# A minibinder against CheD, swap by swap

## The starting design and how it sits

The starting design is a 63-residue minibinder against the probable chemoreceptor glutamine deamidase CheD from Bacillota.

Starting binder: MKILQIEVQAAKKDGKYHPMVSVLMDNGDFIKTKRFISDETFDDEESAKAYAEKNKEKLKEKA

Target: MKEILAKAGEIVVGDRNSIITAKALGSSLGICLYDSYDRCGGFVECLLPKCTKDERSCYVDVGIQQLYDQVTSISESHQPLIAKLIGGASLFQGKNQQHEDDIGHRNIKMAYDVLMQLHIPVVAADVGDTFGRTLHFHLDDGSVYIETKRDFIYHI

Structure prediction before any mutation:
């Protein structure tokens, strides 16, 4: 198995021999796309929900589209993809906090909207709350292992 | 409020497996996952998942 460390905003694609690791996701959102037929896929960690100027993959709306284009470019079968979402924590807990100011929540909502437009079902998600997450996306079977600050390890 | 998904899982800590139920919720304003982890421990993942499946309504109510 080849382990690939994904940096924020970086699109990473791989095959059945790949494990993609993303560390310490806070309000950022990790998007996993997986082709279960070809056992290939990709990942991007997006920091902000909507692009306003430069079309960079660190924005959820652009990042998902660019990730989708790259995964489909390596797919032989062109079978439908599935998505898994990880992250989107609320890192600031002020009493006057509006949900519109919650970057994590906005990242999650934008991701659902974009994936729905692409007809990609979100088959699993571990999102929100107030803690950071580290993930390992196993492309051989599509499993995503999640580690949290509470020392638990589980997978989706 | 709308429940989008309920999953039965096992959460590993200190070499033991804890039954866990994860509930993905959408209340119109936000979407988030709520986790219910049992203090019970098991030596293998399948035993913890079986316990969580048998007790999932009880575990969700305790949160």
């Amino acid at each position: 198995m080849k382990e690939i460390l994904a940096k924020a905003g970086e699109i990473v694609v791989g095959d059945r021999n790949s494990i993609i690791t993303a560390k310490a996701l806070g309000s950022s959102l990790g998007i996993c796309l997986y082709d279960s037929y070809d056992r290939c896929g990709g990942f991007v960690e997006c920091l902000l929900p909507k692009c306003t100027k430069d079309e960079r993959s660190c924005y959820v709306d652009v990042g998902i589209q660019q990730l989708y284009d790259q995964v489909t470019s390596i797919s032989e079968s062109h079978q439908p993809l599935i998505a898994k979402l990880i992250g989107g924590a609320s890192l600031f807990q002020g009493k006057n906090q509006q949900h519109e100011d919650d970057i994590g929540h906005r990242n999650i909502k934008m991701a659902y909207d974009v994936l729905m437009q692409l007809h990609i079902p979100v088959v699993a998600a571990d999102v929100g709350d107030t803690f950071g997450r580290t993930l390992h996306f196993h492309l051989d079977d599509g499993s995503v292992y999640i580690e949290t600050k509470r020392d638990f390890i589980y997978h989706i | 409020m709308k429940i989008l998904q309920i999953e039965v899982q096992a959460a590993k800590k200190d070499g033991k497996y804890h039954p866990m139920v994860s509930v993905l919720m959408d209340n119109g304003d936000f979407i988030k996952t709520k986790r219910f982890i049992s203090d019970e421990t098991f030596d293998d993942e399948e035993s913890a998942k079986a316990y969580a499946e048998k007790n999932k309504e009880k575990l969700k109510e305790k949160a």

Three binder strands meet the target. The first pairs its backbone with target Ile153, and the second rests against target Ala125, Phe152 and Tyr154. The third pairs with target Val127 and reaches a target helix bearing His105, Ile108, Lys109 and Tyr112.

All structures and binding outcomes here are computed, not measured. Each variant makes one or two swaps in the incumbent, the best binder so far.

## Across the binder's strands

Binder Ala10, on strand 1, grazes target Ile153 and Tyr154, while binder Leu24, on strand 2, rests on target Ala125. Would a variant with p.Ala10Lys and p.Leu24Phe outcompete the incumbent?

Prediction: No, it is expected to lose heavily. No reliable bound arrangement emerges. Either larger side chain might crowd the interface, but their effects cannot be separated.

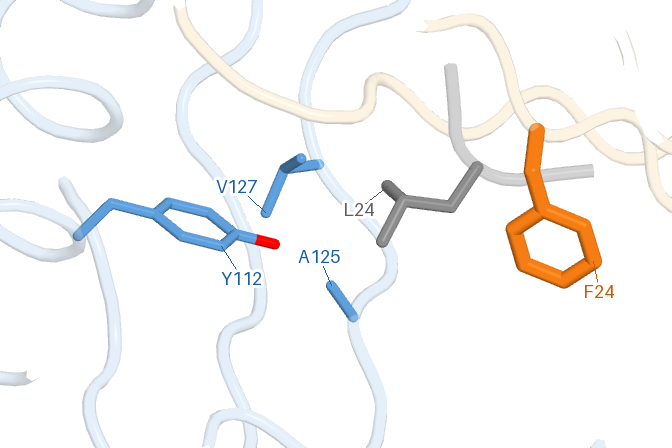
The p.Leu24Phe swap, with the old side chain gray, the new one orange, and target Tyr112, Ala125 and Val127 blue. Dashes in these pictures mark polar contacts in a single prediction; the discussion ignores those that don't recur across predictions.

On strand 3, binder Phe30 touches target His105. Binder Arg35 forms salt bridges with target Asp126 and Asp129, lying against Phe131 and near Arg133. How does p.Phe30Thr with p.Arg35Asp look for binding?

Prediction: Very poor; modelled binding deteriorates sharply. The binder cannot be placed with confidence. Repulsion from the target's aspartates is plausible, though losing the aromatic ring may also matter.

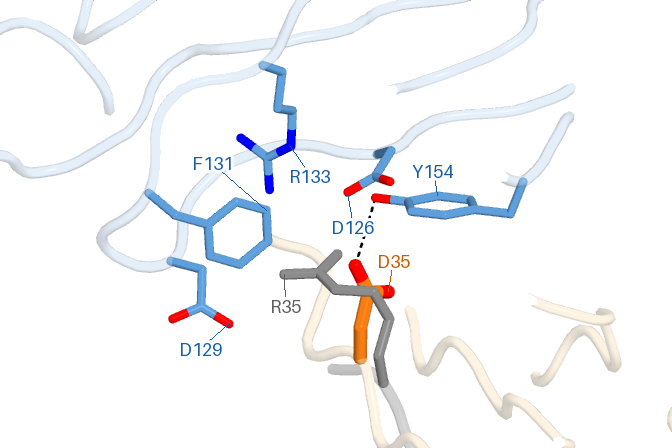
The p.Arg35Asp swap with target Asp126, Asp129, Phe131 and Arg133.

Binder Gln9, on strand 1, hydrogen-bonds to the backbone of target His155. Does p.Gln9Arg make a better or a worse binder?

Prediction: A better binder, as computed. Arg9 keeps that bond and also lies against target Ile156, probably thanks to its longer side chain. This variant becomes the incumbent.

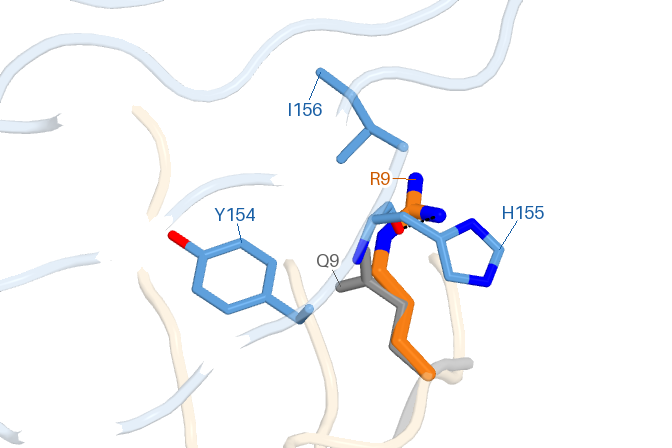
The p.Gln9Arg swap with target Tyr154, His155 and Ile156.

## The target's helix and Ala125

Binder Phe30 leans on target His105. What's the binding verdict on p.Phe30Tyr?

Prediction: Indifferent, with no real change expected. Tyr30 touches target His99 as well as His105, but the extra contact apparently adds little. Phe30 stays.

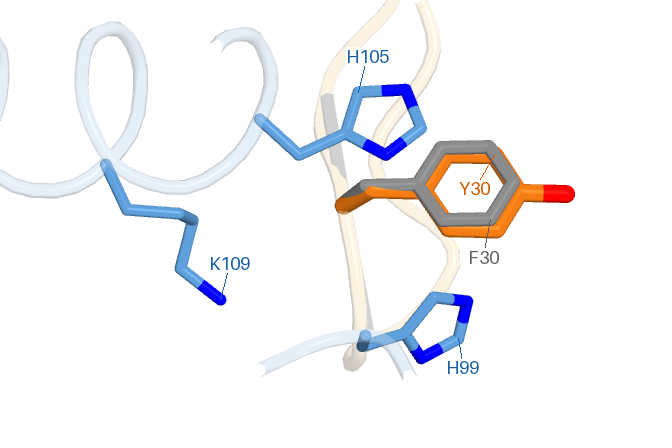
The p.Phe30Tyr swap with target His99, His105 and Lys109.

Beside that Phe30 contact, binder Ile31 nestles against target Ile108, Lys109 and Tyr112. Would p.Phe30Tyr with p.Ile31Trp outcompete the incumbent?

Prediction: No, plausibly it would lose. Tyr30 again reaches target His99 and Trp31 keeps the same helix partners, but binder Leu24 leaves target Ala125. Since Tyr30 alone is neutral, tryptophan's bulk is the likelier cause.

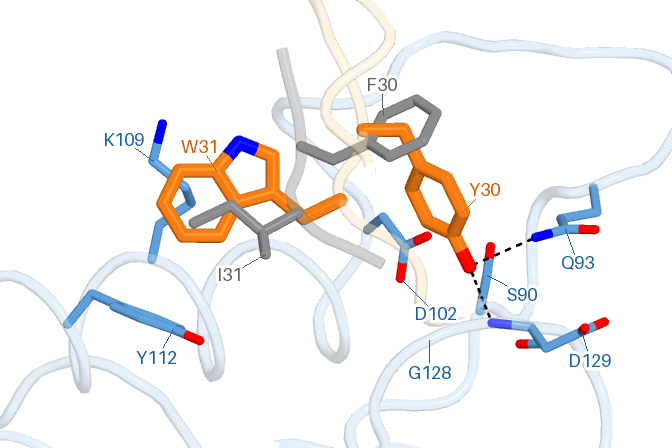
The p.Ile31Trp and p.Phe30Tyr swaps with target residues including Asp102, Lys109 and Tyr112.

Binder Leu24 covers the small, nonpolar target Ala125. How does p.Leu24Arg look for binding?

Prediction: Poor; computed binding deteriorates. Arg24 still touches Ala125, while binder Ile31 loses target Ile108. A long, charged side chain probably suits this nonpolar patch badly.

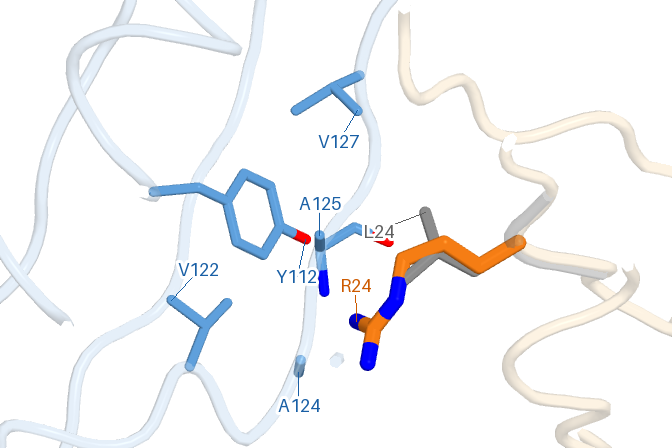
The p.Leu24Arg swap with target Tyr112, Val122, Ala124, Ala125 and Val127.

At that same contact with target Ala125, does p.Leu24Pro make a better or a worse binder?

Prediction: Neither; modelled binding stays comparable, and Leu24 remains. Pro24 has no lasting target contact, binder Gln5 loses its bond to target Val123, and binder Ile31 loses target Ile108. A new salt bridge from binder Lys34 to target Asp129 may compensate.

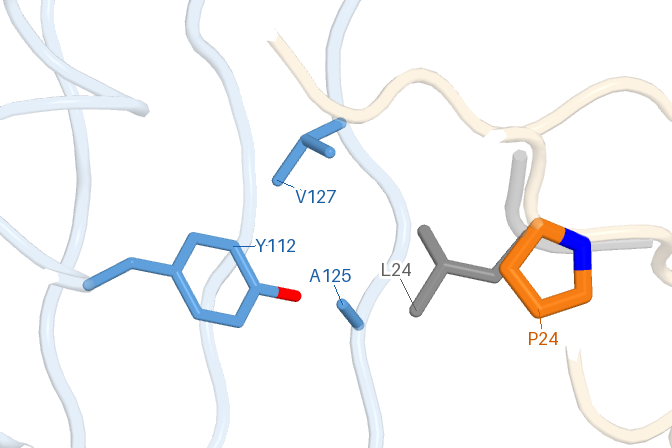
The p.Leu24Pro swap with target Tyr112, Ala125 and Val127.

Binder Ala10 skims target Ile153 and Tyr154, and binder Leu24 meets target Ala125. What's the verdict on p.Ala10Arg with p.Leu24Gln?

Prediction: Unfavorable, with far weaker binding expected. No dependable complex emerges. Both variants with a long, positive residue at binder position 10 fare this way, which casts suspicion there, but both also alter position 24.

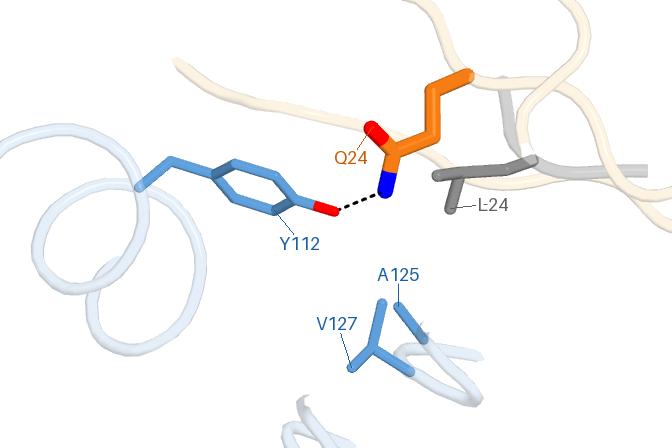
The p.Leu24Gln swap with target Tyr112, Ala125 and Val127.

## Around target Phe152, and the binder's outer surface

Binder Lys13, on strand 1, lies against target Asp151 and Phe152. Would the p.Lys13Gln variant outcompete the incumbent?

Prediction: Plausibly not; they look evenly matched, so Lys13 stays. Gln13 keeps target Phe152 and trades Asp151 for a hydrogen bond to the Arg150 backbone. Binder Arg35 also gains one to target Thr148. The gains and loss may cancel.

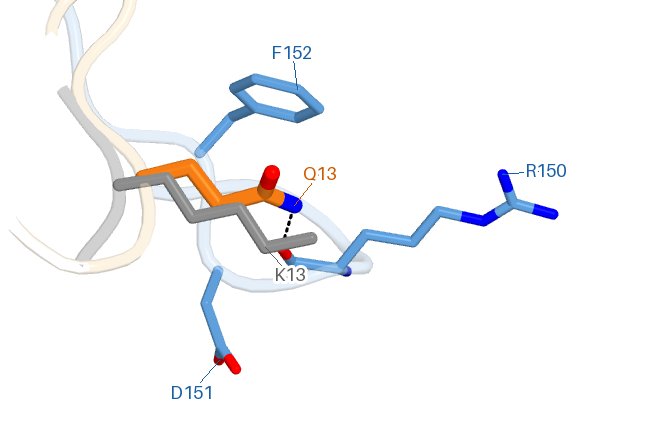
The p.Lys13Gln swap with target Arg150, Asp151 and Phe152.

Binder Glu40, in a loop, and Glu53, in the helix, have no persistent target partners. How does p.Glu40Lys with p.Glu53Lys look for binding?

Prediction: Unremarkable, with computed binding essentially unchanged. Neither lysine engages the target, which probably explains why reversing both charges is tolerated. Neither is kept.

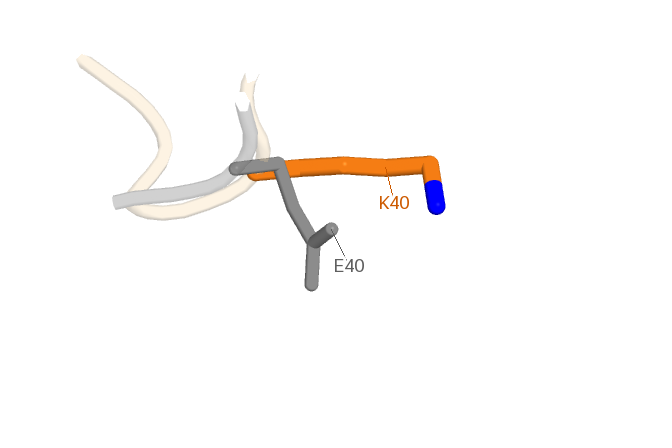
The p.Glu40Lys swap, with no target residue near enough to draw.

Binder Ala11, on strand 1, sits against the ring of target Phe152. Does p.Ala11Lys make a better or a worse binder?

Prediction: A far worse binder, as modelled. Its placement on the target becomes uncertain, suggesting that lysine's length or charge cannot be accommodated here.

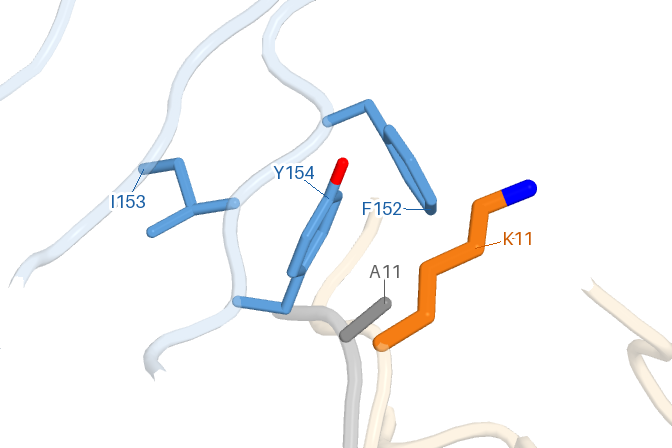
The p.Ala11Lys swap with target Phe152, Ile153 and Tyr154.

What's the verdict on p.Ala11Ile, a nonpolar swap at that same contact with target Phe152?

Prediction: Unfavorable, with far weaker computed binding. Ile11 touches target Phe152 and Tyr154, but binder His18 and Ile37 both lose Phe152. Taken with the lysine result, this suggests that position 11 must be small so its neighbors can close around the ring.

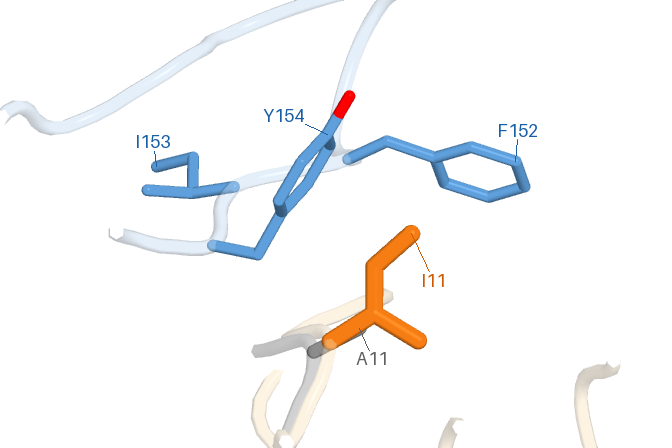
The p.Ala11Ile swap with target Phe152, Ile153 and Tyr154.

## Along the target's strands

Binder Leu24 touches target Ala125. In the incumbent, binder Arg35 lies against target Phe131 and Tyr154, hydrogen-bonding to the latter. Would p.Leu24Val with p.Arg35Lys outcompete it?

Prediction: Yes, plausibly it would, and both swaps are carried forward. Val24 keeps target Ala125. Lys35 touches target Tyr154 and forms a salt bridge with Asp126, despite the target's positive Arg133 nearby. Binder Leu4 gains target Tyr112. Valine's preference for strands and the salt bridge may both help, but neither swap is tested alone.

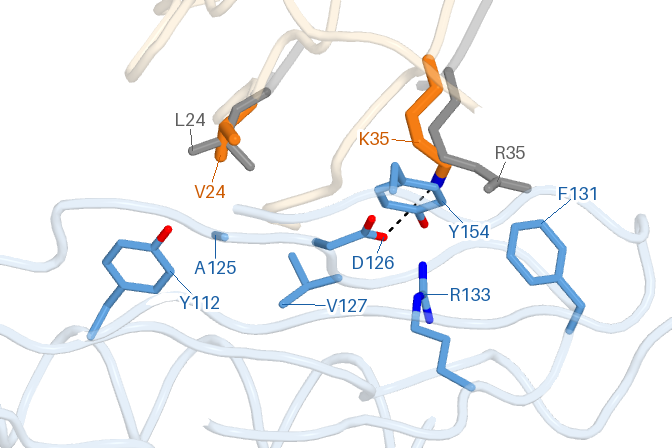
The p.Arg35Lys and p.Leu24Val swaps with target Tyr112, Ala125, Asp126, Arg133 and Tyr154.

Binder Lys12, on strand 1, pairs backbone to backbone with target Ile153. How does p.Lys12Leu look for binding?

Prediction: Unremarkable; expected binding is about the same. Leu12 keeps the hydrogen bond, presumably because it needs no side-chain atoms. Lys12 stays.

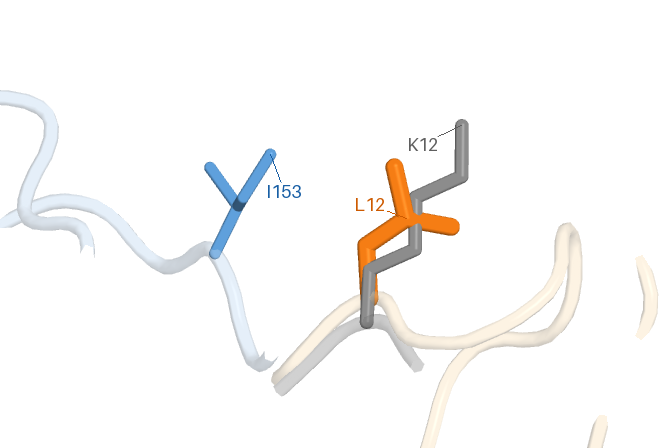
The p.Lys12Leu swap with target Ile153.

Binder Met20, on strand 2, rests on target Tyr154, and the binder's loop residue Gly28 brushes target Lys109. Does p.Met20Trp with p.Gly28Trp make a better or a worse binder?

Prediction: A much worse binder, as computed. Trp20 keeps Tyr154, and the Trp28 backbone bonds to Lys109. Binder Glu7 gains target Ala124, and binder Glu7 and Arg9 bond to the backbone of target Ala125. However, binder Arg9 and Thr33 lose their bonds to target His155 and Ala125 respectively, and binder Lys13 leaves target Asp151. One or both bulky rings may shift the binder's seating.

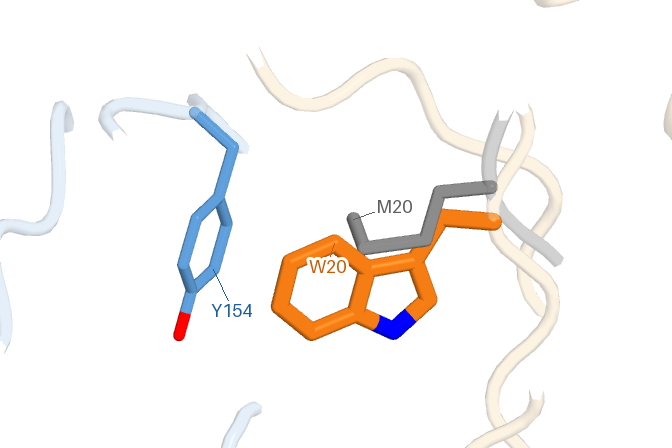
The p.Met20Trp swap with target Tyr154.

Binder Lys12 pairs with target Ile153, while Glu45, on the binder's helix, hydrogen-bonds to target His155. What's the verdict on p.Lys12Arg with p.Glu45Lys?

Prediction: Unfavorable, with weaker modelled binding. Arg12 preserves the backbone pairing, but Lys45 merely rests against His155. Given that position 12 tolerates leucine, the lost hydrogen bond is the likelier cause, though it is not isolated.

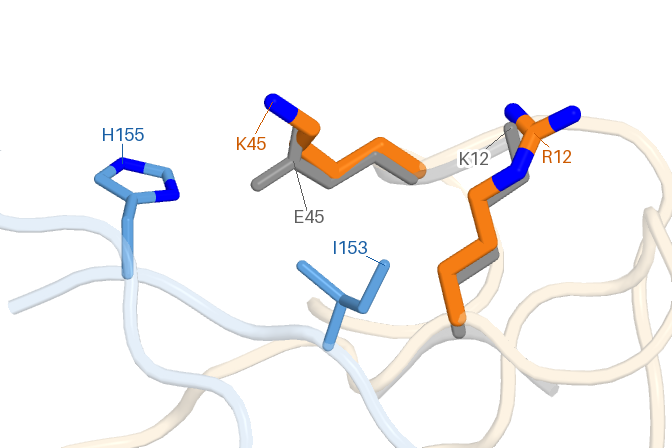
The p.Lys12Arg and p.Glu45Lys swaps with target Ile153 and His155.

## The flanks at target Lys109 and Ile156

Binder Ile31 spans target Ile108, Lys109 and Tyr112. Would the p.Ile31Lys variant outcompete the incumbent?

Prediction: No, plausibly it would lose. Lys31 retains only Tyr112. Binder Leu4, Val24 and Asp29 lose target Tyr112, Ala125 and His105 respectively, although binder Lys35 gains target Phe131. Like the tryptophan variant, this suggests a site suited to a compact, nonpolar side chain.

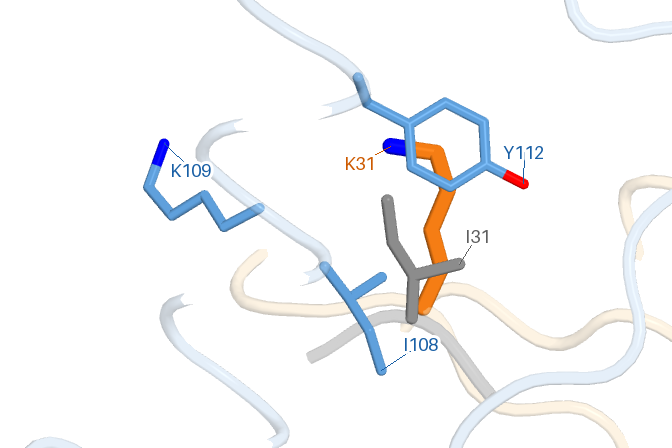
The p.Ile31Lys swap with target Ile108, Lys109 and Tyr112.

Binder Asp26, on strand 2, only just reaches target Lys109. How does p.Asp26Gln look for binding?

Prediction: Promising; computed binding improves, and this variant becomes the incumbent. Gln26 itself still only grazes Lys109, which now lies against binder Asp29 instead of Ile31. The benefit may be indirect; the contacts do not clearly explain it.

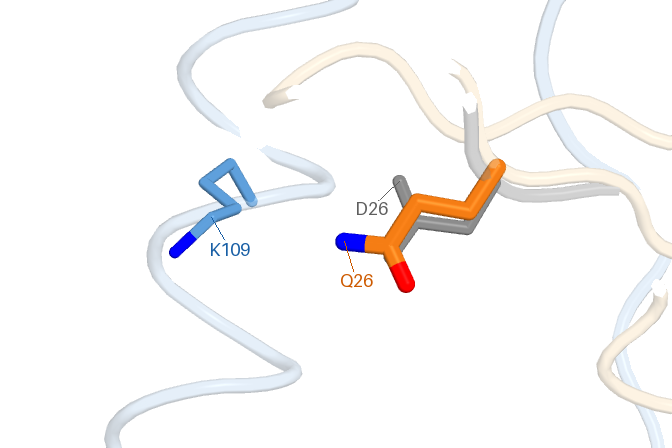
The p.Asp26Gln swap with target Lys109.

Binder Arg9 now rests on target Ile156. Does p.Arg9Lys make a better or a worse binder?

Prediction: A worse binder, as modelled. Lys9 makes only glancing contact with target His155 and Ile156. With glutamine and lysine both trailing arginine, its reach and broad, flat tip seem to matter more than charge alone.

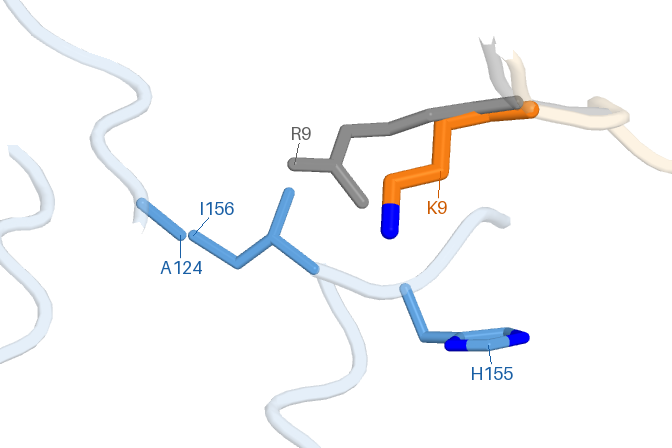
The p.Arg9Lys swap with target Ala124, His155 and Ile156.

## The whole interface

The best design carries p.Gln9Arg, p.Leu24Val, p.Asp26Gln and p.Arg35Lys. It is predicted to bind far better than the start, with a confidently modelled interface.

Final binder: MKILQIEVRAAKKDGKYHPMVSVVMQNGDFIKTKKFISDETFDDEESAKAYAEKNKEKLKEKA

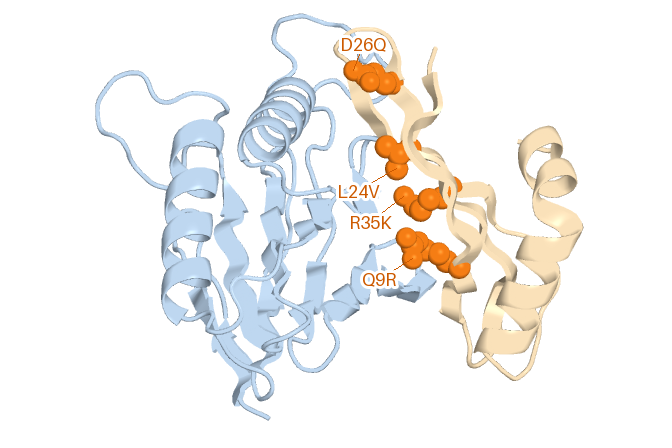
The final complex, with the target pale blue, the binder pale orange, and side chains that differ from the start as orange spheres.

The predictions favor a binder that pairs with two target strands, through binder Lys12 to target Ile153 and binder Thr33 to target Val127. Around target Phe152, they favor a small residue at binder position 11, flanked by binder His18 and Ile37. The target helix suits a compact, nonpolar residue at binder position 31, and target Ile156 suits arginine at binder position 9.

Binder Val24 and Lys35 are favored as a pair, facing target Ala125 and Asp126. Binder Gln26 is preferred for unclear reasons, and binder Glu45 is probably worth keeping for its bond to target His155.

The predictions argue against enlarging binder Ala11 or putting long, positive side chains at positions 24 and 31. On the less certain evidence of paired swaps, they also discourage lysine or arginine at 10, aspartate at 35, and tryptophan at 20, 28 or 31.